Q: The target is a bacterial Knr4/Smi1-like domain-containing protein: MVFRKSVVVLARHLCRALCEEIIVKNIEDYIGGKLPSSYKQFLESHNERPQNDVVVLYLIDELIERNKTYETTKYAPGYINIGDDSGGSAFLLKLGENDPPVHVVGHGSMDPKYMELVSDSFIEWLKSGCKYDQ

The starting binder is a nanobody: DVQLQESGGGSVQAGGSLTLSCTASGLDVSDNWMGWYRQAPGKERELIATIFGDLPPIYKDSVQGRFIITRDNTGDNTKSTVTLQMNRLKPEDTAVYYCNTFDRDRRKETWGQGTRVTVSS

Folding the sequences together gives this model.
Amino acid sequence: MVFRKSVVVLARHLCRALCEEIIVKNIEDYIGGKLPSSYKQFLESHNERPQNDVVVLYLIDELIERNKTYETTKYAPGYINIGDDSGGSAFLLKLGENDPPVHVVGHGSMDPKYMELVSDSFIEWLKSGCKYDQ
Amino acid sequence: DVQLQESGGGSVQAGGSLTLSCTASGLDVSDNWMGWYRQAPGKERELIATIFGDLPPIYKDSVQGRFIITRDNTGDNTKSTVTLQMNRLKPEDTAVYYCNTFDRDRRKETWGQGTRVTVSS
């Protein structure tokens, strides 16, 4: 029996989708909330980092470790840290919303009280190339 | 260059429905966002529904469950029509609605001329 290329391609797509769903579920279980739909789509789609000298968005397999390192669940419950500026600032999204605003806060506090608005929408921020003016 | 053709809009009483349509040509369907923004009087323009490639739609929370965006691609991946079915309309849905496309690779955004929707109480 000859193995068909179309069957192999379909099996690869199904396996990748299942692995990504499991990883997303593990992140949500750890962080204590649902990832925004727009952010989940970003993680599941092309997984490309933006061309930007300042902002670094974390890869899907880095998220739990990065959020543990900066203690997001302790200092900013209800948020997820999605990246940093390689200096001292963390970028946060509110959990449970479809396309939340993007906020920035210093790593030293991570306190929602000191968050500053970067963009009204994660999708709009992605479209801008993740622009961030200090 | 991307060309946009918008249709739909008008006036309806609260609880009613309207359908907006936007056809974009001259785009790469596999690598773009296409969708709808709205701008209510005295407010900033906001993204309300969008589709990227063939992925599931994303909705603003305020319209989730009431608005349905669908996308139909025809021909050779250079033409796409999105339709926004707006159900159970409320007066706060009164706005100018804009079709928008964004080609990620070219970083090029194109806007429709806008379509007025008025929902009376």
């Amino acid at each position: 029996m000859v193995f068909r290329k179309s069957v192999v391609v379909l099996a690869r797509h199904l396996c990748r989708a299942l692995c990504e769903e499991i990883i997303v579920k593990n992140i949500e279980d750890y962080i204590g909330g649902k990832l925004p739909s727009s952010y989940k789509q970003f993680l599941e789609s092309h997984n490309e980092r933006p061309q930007n000298d300042v902002v670094v968005l974390y890869l899907i397999d880095e998220l739990i470790e990065r959020n543990k390192t900066y203690e997001t669940t302790k200092y900013a419950p209800g948020y997820i840290n999605i990246g940093d500026d390689s200096g001292g600032s963390a970028f946060l999204l509110k959990l449970g919303e479809n396309d939340p605003p993007v906020h920035v806060v210093g790593h030293g506090s991570m306190d929602p009280k000191y968050m500053e608005l970067v963009s009204d929408s994660f999708i709009e921020w992605l479209k801008s190339g993740c622009k961030y003016d200090q | 260059d991307v060309q946009l053709q918008e249709s739909g809009g008008g006036s309806v009483q609260a609880g009613g429905s309207l359908t907006l349509s936007c056809t974009a040509s001259g785009l790469d369907v596999s690598d773009n966002w296409m969708g709808w923004y709205r701008q209510a009087p005295g407010k900033e323009r906001e993204l309300i529904a969008t589709i990227f490639g063939d992925l599931p739609p994303i909705y603003k929370d305020s319209v989730q469950g009431r608005f349905i965006i669908t996308r139909d691609n025809t021909g050779d991946n250079t033409k796409s029509t999105v339709t926004l079915q707006m159900n159970r309309l409320k007066p706060e849905d009164t706005a100018v609605y804009y079709c928008n496309t964004f080609d990620r690779d070219r970083r090029k955004e194109t806007w429709g001329q806008g379509t007025r929707v008025t929902v009376s109480s």

How does it sit on the target?

A: Its framework, CDR1 and CDR3 gather around target helix residues I123, E124 and K127, while CDR2 and nearby framework residues reach target Q41 and loop residue N98. Numbering is sequential along each chain, with no antibody scheme. All structures and binding effects here are computed rather than measured, and may be mistaken.

Q: Each round alters the template, the best design so far. What about F to W at position 102, in CDR3?

A: F102 rests against target K127. The replacement ranks far lower, and no reliable binding pose emerges. The larger ring may not fit beside that lysine.

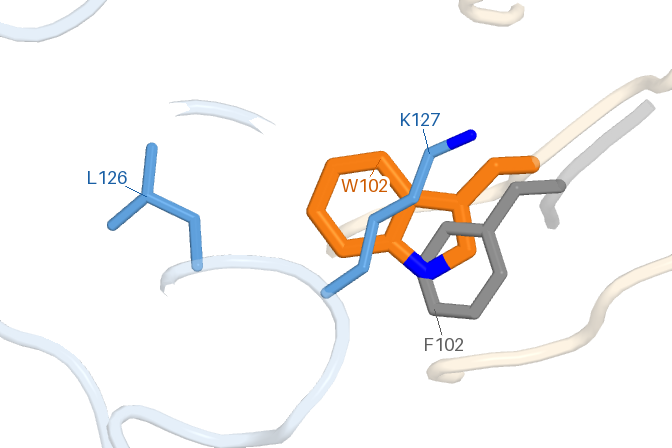
F to W at position 102 near target L126 and K127, with the old side chain gray, the new one orange and target residues blue. Here and below, any dashes link polar atoms that lie close in one sampled model; the text counts only contacts that most of the models share.

Q: How about T to D at position 50 with F to Q at position 52?

A: In CDR2, T50 grazes target I123, and F52 grazes target Q41 and H46. The pair is a large predicted loss, leaving the pose uncertain. A charge beside hydrophobic I123 could be costly, but neither replacement is isolated.

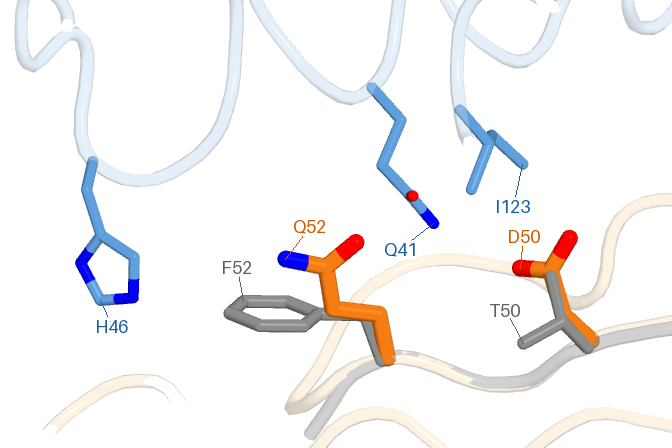
T to D at position 50 and F to Q at position 52, overlaid on the template's pose near target Q41, H46 and I123.

Q: And L to T at position 55 with I to H at position 58?

A: These CDR2 residues both lie against target Q41, and I58 also meets target S37, S38 and I123. The variant is predicted to bind far worse and cannot be placed reliably. Two more polar side chains may weaken that packing.

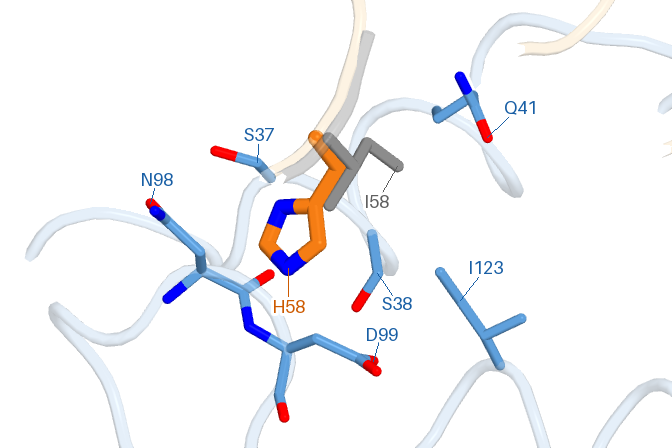
I to H at position 58, overlaid on the template's pose near target S37, S38, Q41 and I123.

Q: What comes of Y to F at position 59 with E to V at position 109?

A: The backbone of Y59, in CDR2, hydrogen-bonds to target N98, while E109, in CDR3, sits near the like-charged target E124. This round is computed to be highly unfavorable, with no dependable pose. The contacts don't explain it, since phenylalanine could keep the backbone bond and valine should remove a repulsion.

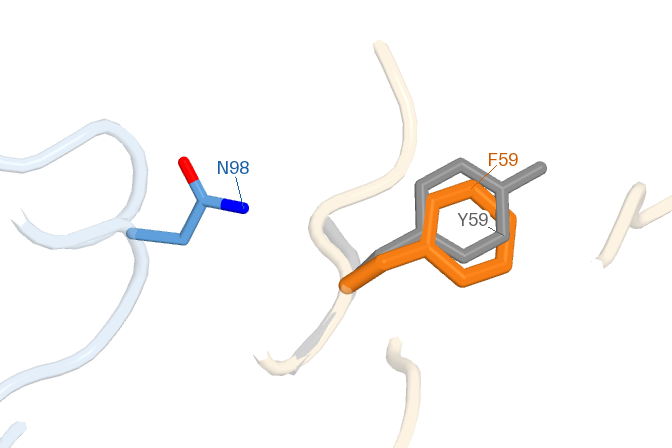
Y to F at position 59, overlaid on the template's pose near target N98.

Q: What does I to T at position 58 do alone?

A: I58 spans the target's S37, S38, Q41 and I123. Threonine is predicted to be very harmful, and the pose becomes uncertain. Being smaller and polar, it probably cannot fill the space between those helices as isoleucine does.

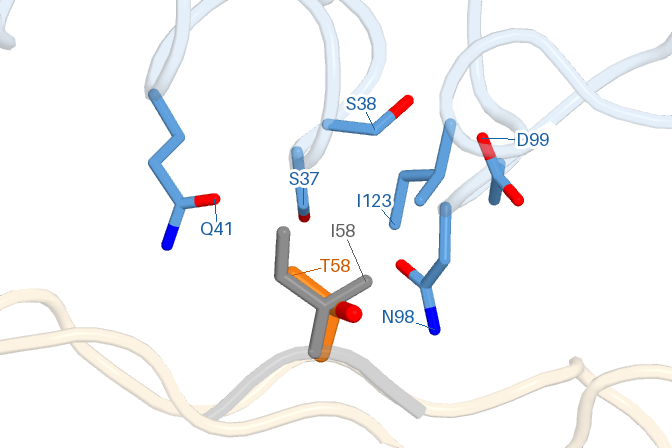
I to T at position 58, overlaid on the template's pose near target S37, S38, Q41 and I123.

Q: And L to V at position 55 with Y to T at position 59?

A: L55 leans on target Q41, and Y59 bonds through its backbone to target N98. The pair ranks far lower, without a trustworthy pose. Two shorter, beta-branched residues might distort CDR2, though either could be responsible.

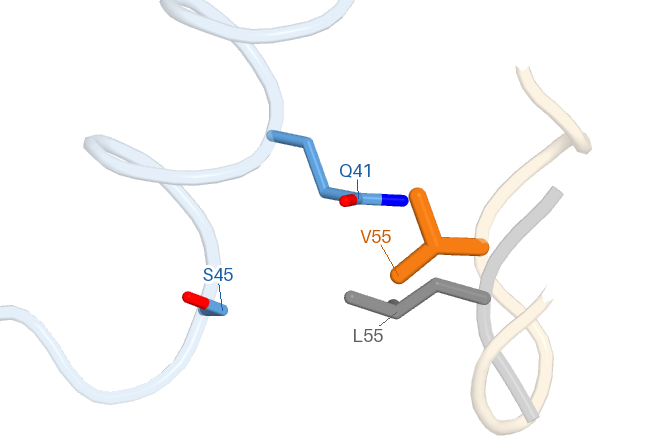
L to V at position 55, overlaid on the template's pose near target Q41 and S45.

Q: What about W to E at position 33 with R to T at position 104?

A: W33, in CDR1, covers target I123 and K127, and R104, in CDR3, hydrogen-bonds to target H46. The result is a predicted gain and becomes the template. E33 only brushes the same two residues, and T104 has no lasting contact. Elsewhere, binder D61 now presses against target E97, and binder R107 bonds to the backbone of target L126. Shedding bulk may let the nanobody settle differently, but neither replacement can take the credit alone.

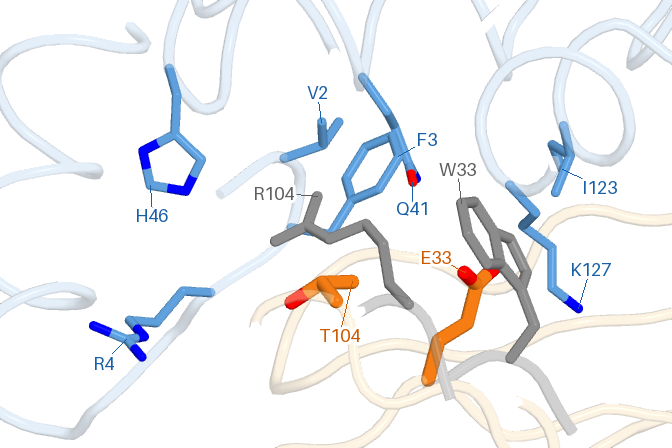
W to E at position 33 and R to T at position 104, with target residues including H46, I123 and K127.

Q: How does F to Y at position 52 fare?

A: In this template, F52 lightly touches target R4. Tyrosine is predicted to bind far worse, with no reliable placement. So faint a contact doesn't explain the cost of one added hydroxyl.

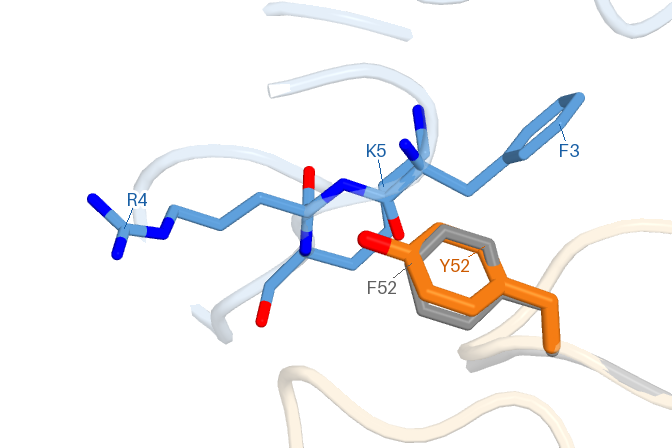
F to Y at position 52, overlaid on the template's pose near target F3, R4 and K5.

Q: And P to A at position 56?

A: P56, in CDR2, makes a backbone hydrogen bond to target Q41. Alanine ranks higher and is carried forward. The bond remains, so the contacts show no cause; perhaps removing proline's ring lets the loop relax.

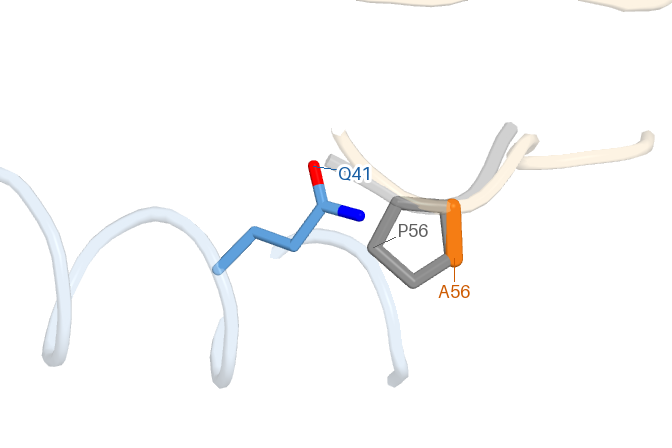
P to A at position 56 beside target Q41.

Q: What about L to S at position 55 with E to Q at position 109?

A: L55 contacts target Q41, and E109, still near target E124, has a salt bridge to target K127 in this template. The pair is computed to be strongly unfavorable, and its pose is unresolved. Serine offers little packing surface and glutamine cannot form a salt bridge, so either could contribute.

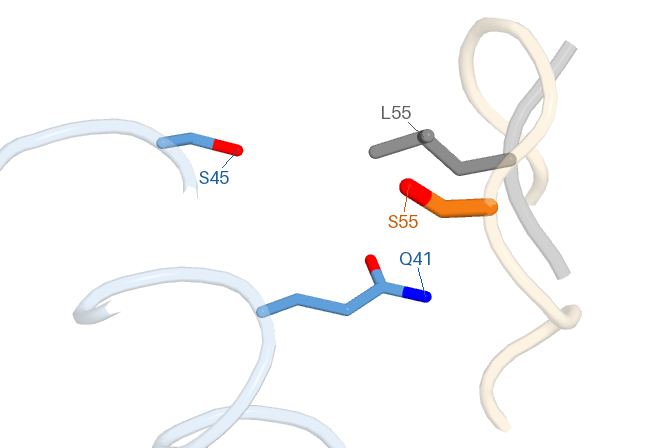
L to S at position 55, overlaid on the template's pose near target Q41 and S45.

Q: What happens with L to Y at position 55 and R to T at position 107?

A: L55 rests on target Q41, while R107, in CDR3, hydrogen-bonds to the backbone of target L126 and K127. This is a large predicted loss. Y55 lies against target Q41 and S45, but T107 makes no steady contact, and the pose shifts. Losing arginine's reach may release CDR3, or the bulky tyrosine may displace the binder.

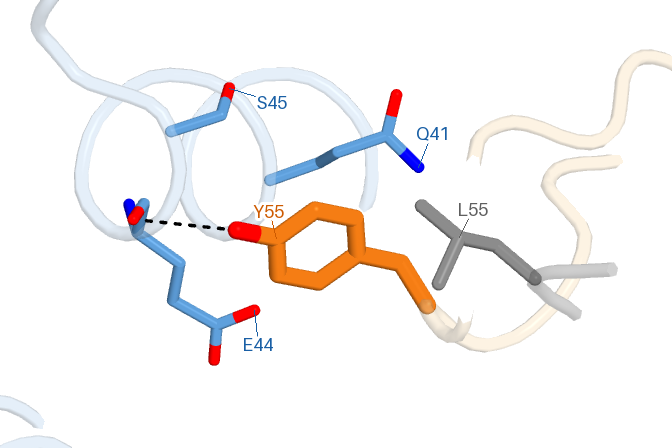
L to Y at position 55 near target Q41, E44 and S45.

Q: And E to F at position 33 with D to H at position 103?

A: E33 skims target I123 and K127, and D103, in CDR3, has no stable partner on the target. The variant ranks lower. F33 packs against both of those residues and H103 stays unengaged, while binder R107 loses its bond to target L126. That bond is also absent with the original tryptophan, so an aromatic ring at 33 may hinder it, though the histidine could matter too.

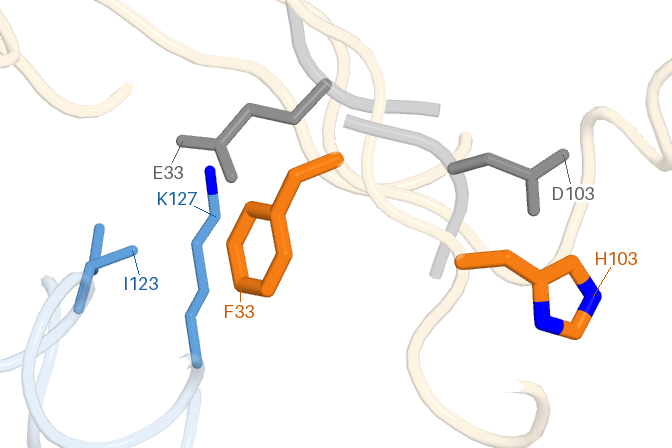
E to F at position 33 and D to H at position 103, with target I123 and K127.

Q: How about Y to F at position 59 with N to G at position 100?

A: Y59 has its backbone bond to target N98, and N100, in CDR3, hydrogen-bonds to target K127. Together the replacements are predicted to be very harmful, and no convincing pose results. Glycine has no side chain to offer the lysine and may loosen the loop, but the missing tyrosine hydroxyl cannot be ruled out.

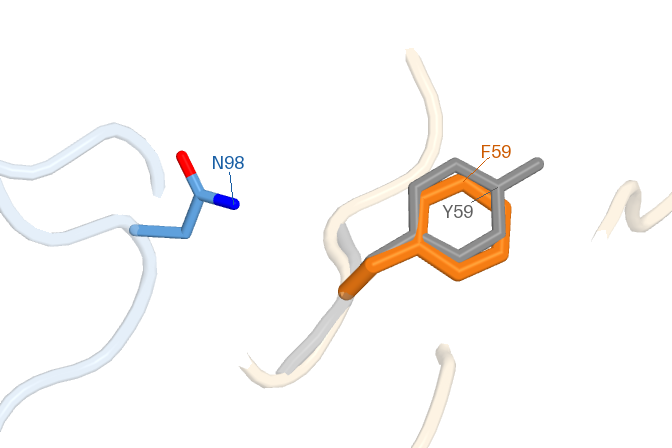
Y to F at position 59, overlaid on the template's pose near target N98.

Q: What about D to N at position 31 with L to K at position 55?

A: D31, in CDR1, has no steady target contact, and L55 sits against target Q41. The pair is predicted to bind better and joins the template. N31 remains unengaged, while K55 keeps the packing, probably through its long hydrocarbon stem. Both make the binder less negative, which might suit this acidic target, but their effects cannot be separated.

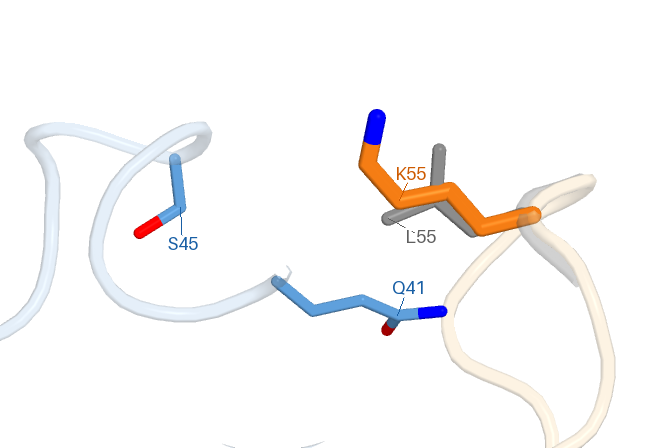
L to K at position 55 near target Q41 and S45.

Q: And F to L at position 102?

A: F102 still lies along target K127. Leucine ranks far lower, although it keeps that contact and binder E109 is no longer close to target E124. With tryptophan also disfavored, the site seems to prefer a flat ring of phenylalanine's size.

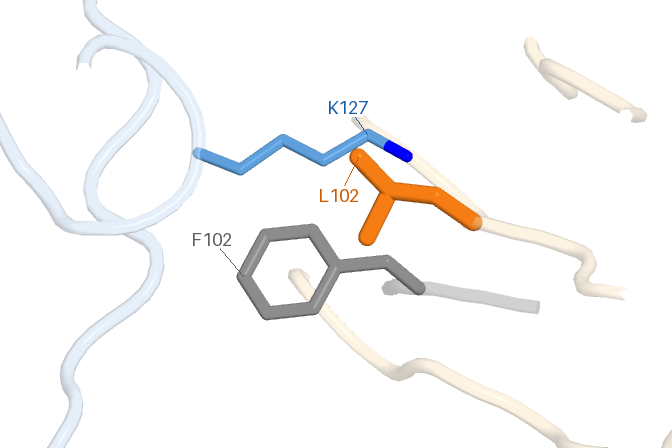
F to L at position 102 beside target K127.

Q: Which design ranks highest overall?

A: The one carrying N31, E33, K55, A56 and T104: DVQLQESGGGSVQAGGSLTLSCTASGLDVSNNEMGWYRQAPGKERELIATIFGDKAPIYKDSVQGRFIITRDNTGDNTKSTVTLQMNRLKPEDTAVYYCNTFDTDRRKETWGQGTRVTVSS

It ranks far higher than the start, and its interface is predicted with moderate confidence.

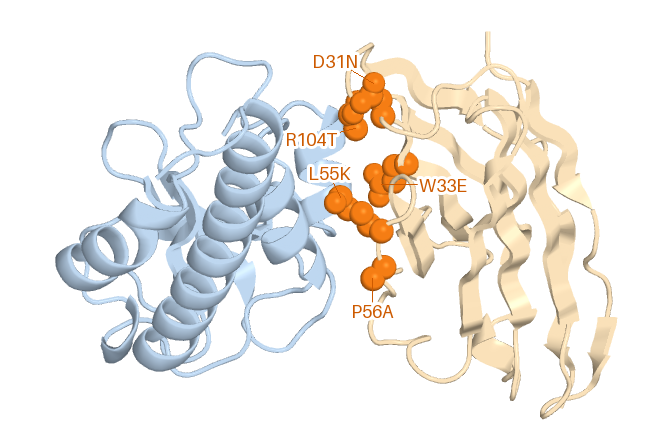
The final complex, with the target pale blue, the binder pale orange and side chains that differ from the start as orange spheres.

Q: What does this target want from a binder?

A: The predictions favor surrounding target K127 with hydrogen bonds from binder Y37 and N100, a phenyl ring at 102 and a salt bridge from E109, while R107 reaches the nearby target backbone. They favor hydrophobic L47 and I58 against target I123. At target Q41, the preferred design has a long, flexible side chain at 55 and a backbone bond from alanine at 56. Binder Y59, K60, D61 and Q64 add hydrogen bonds to the target's loops at N98, D99 and D120.

Single replacements give the clearest advice: prefer alanine to proline at 56, and avoid threonine at 58, tyrosine at 52, and tryptophan or leucine at 102. Paired rounds argue more tentatively against aromatics at 33, short side chains or tyrosine at 55, and replacing binder Y59, N100, R107 or E109.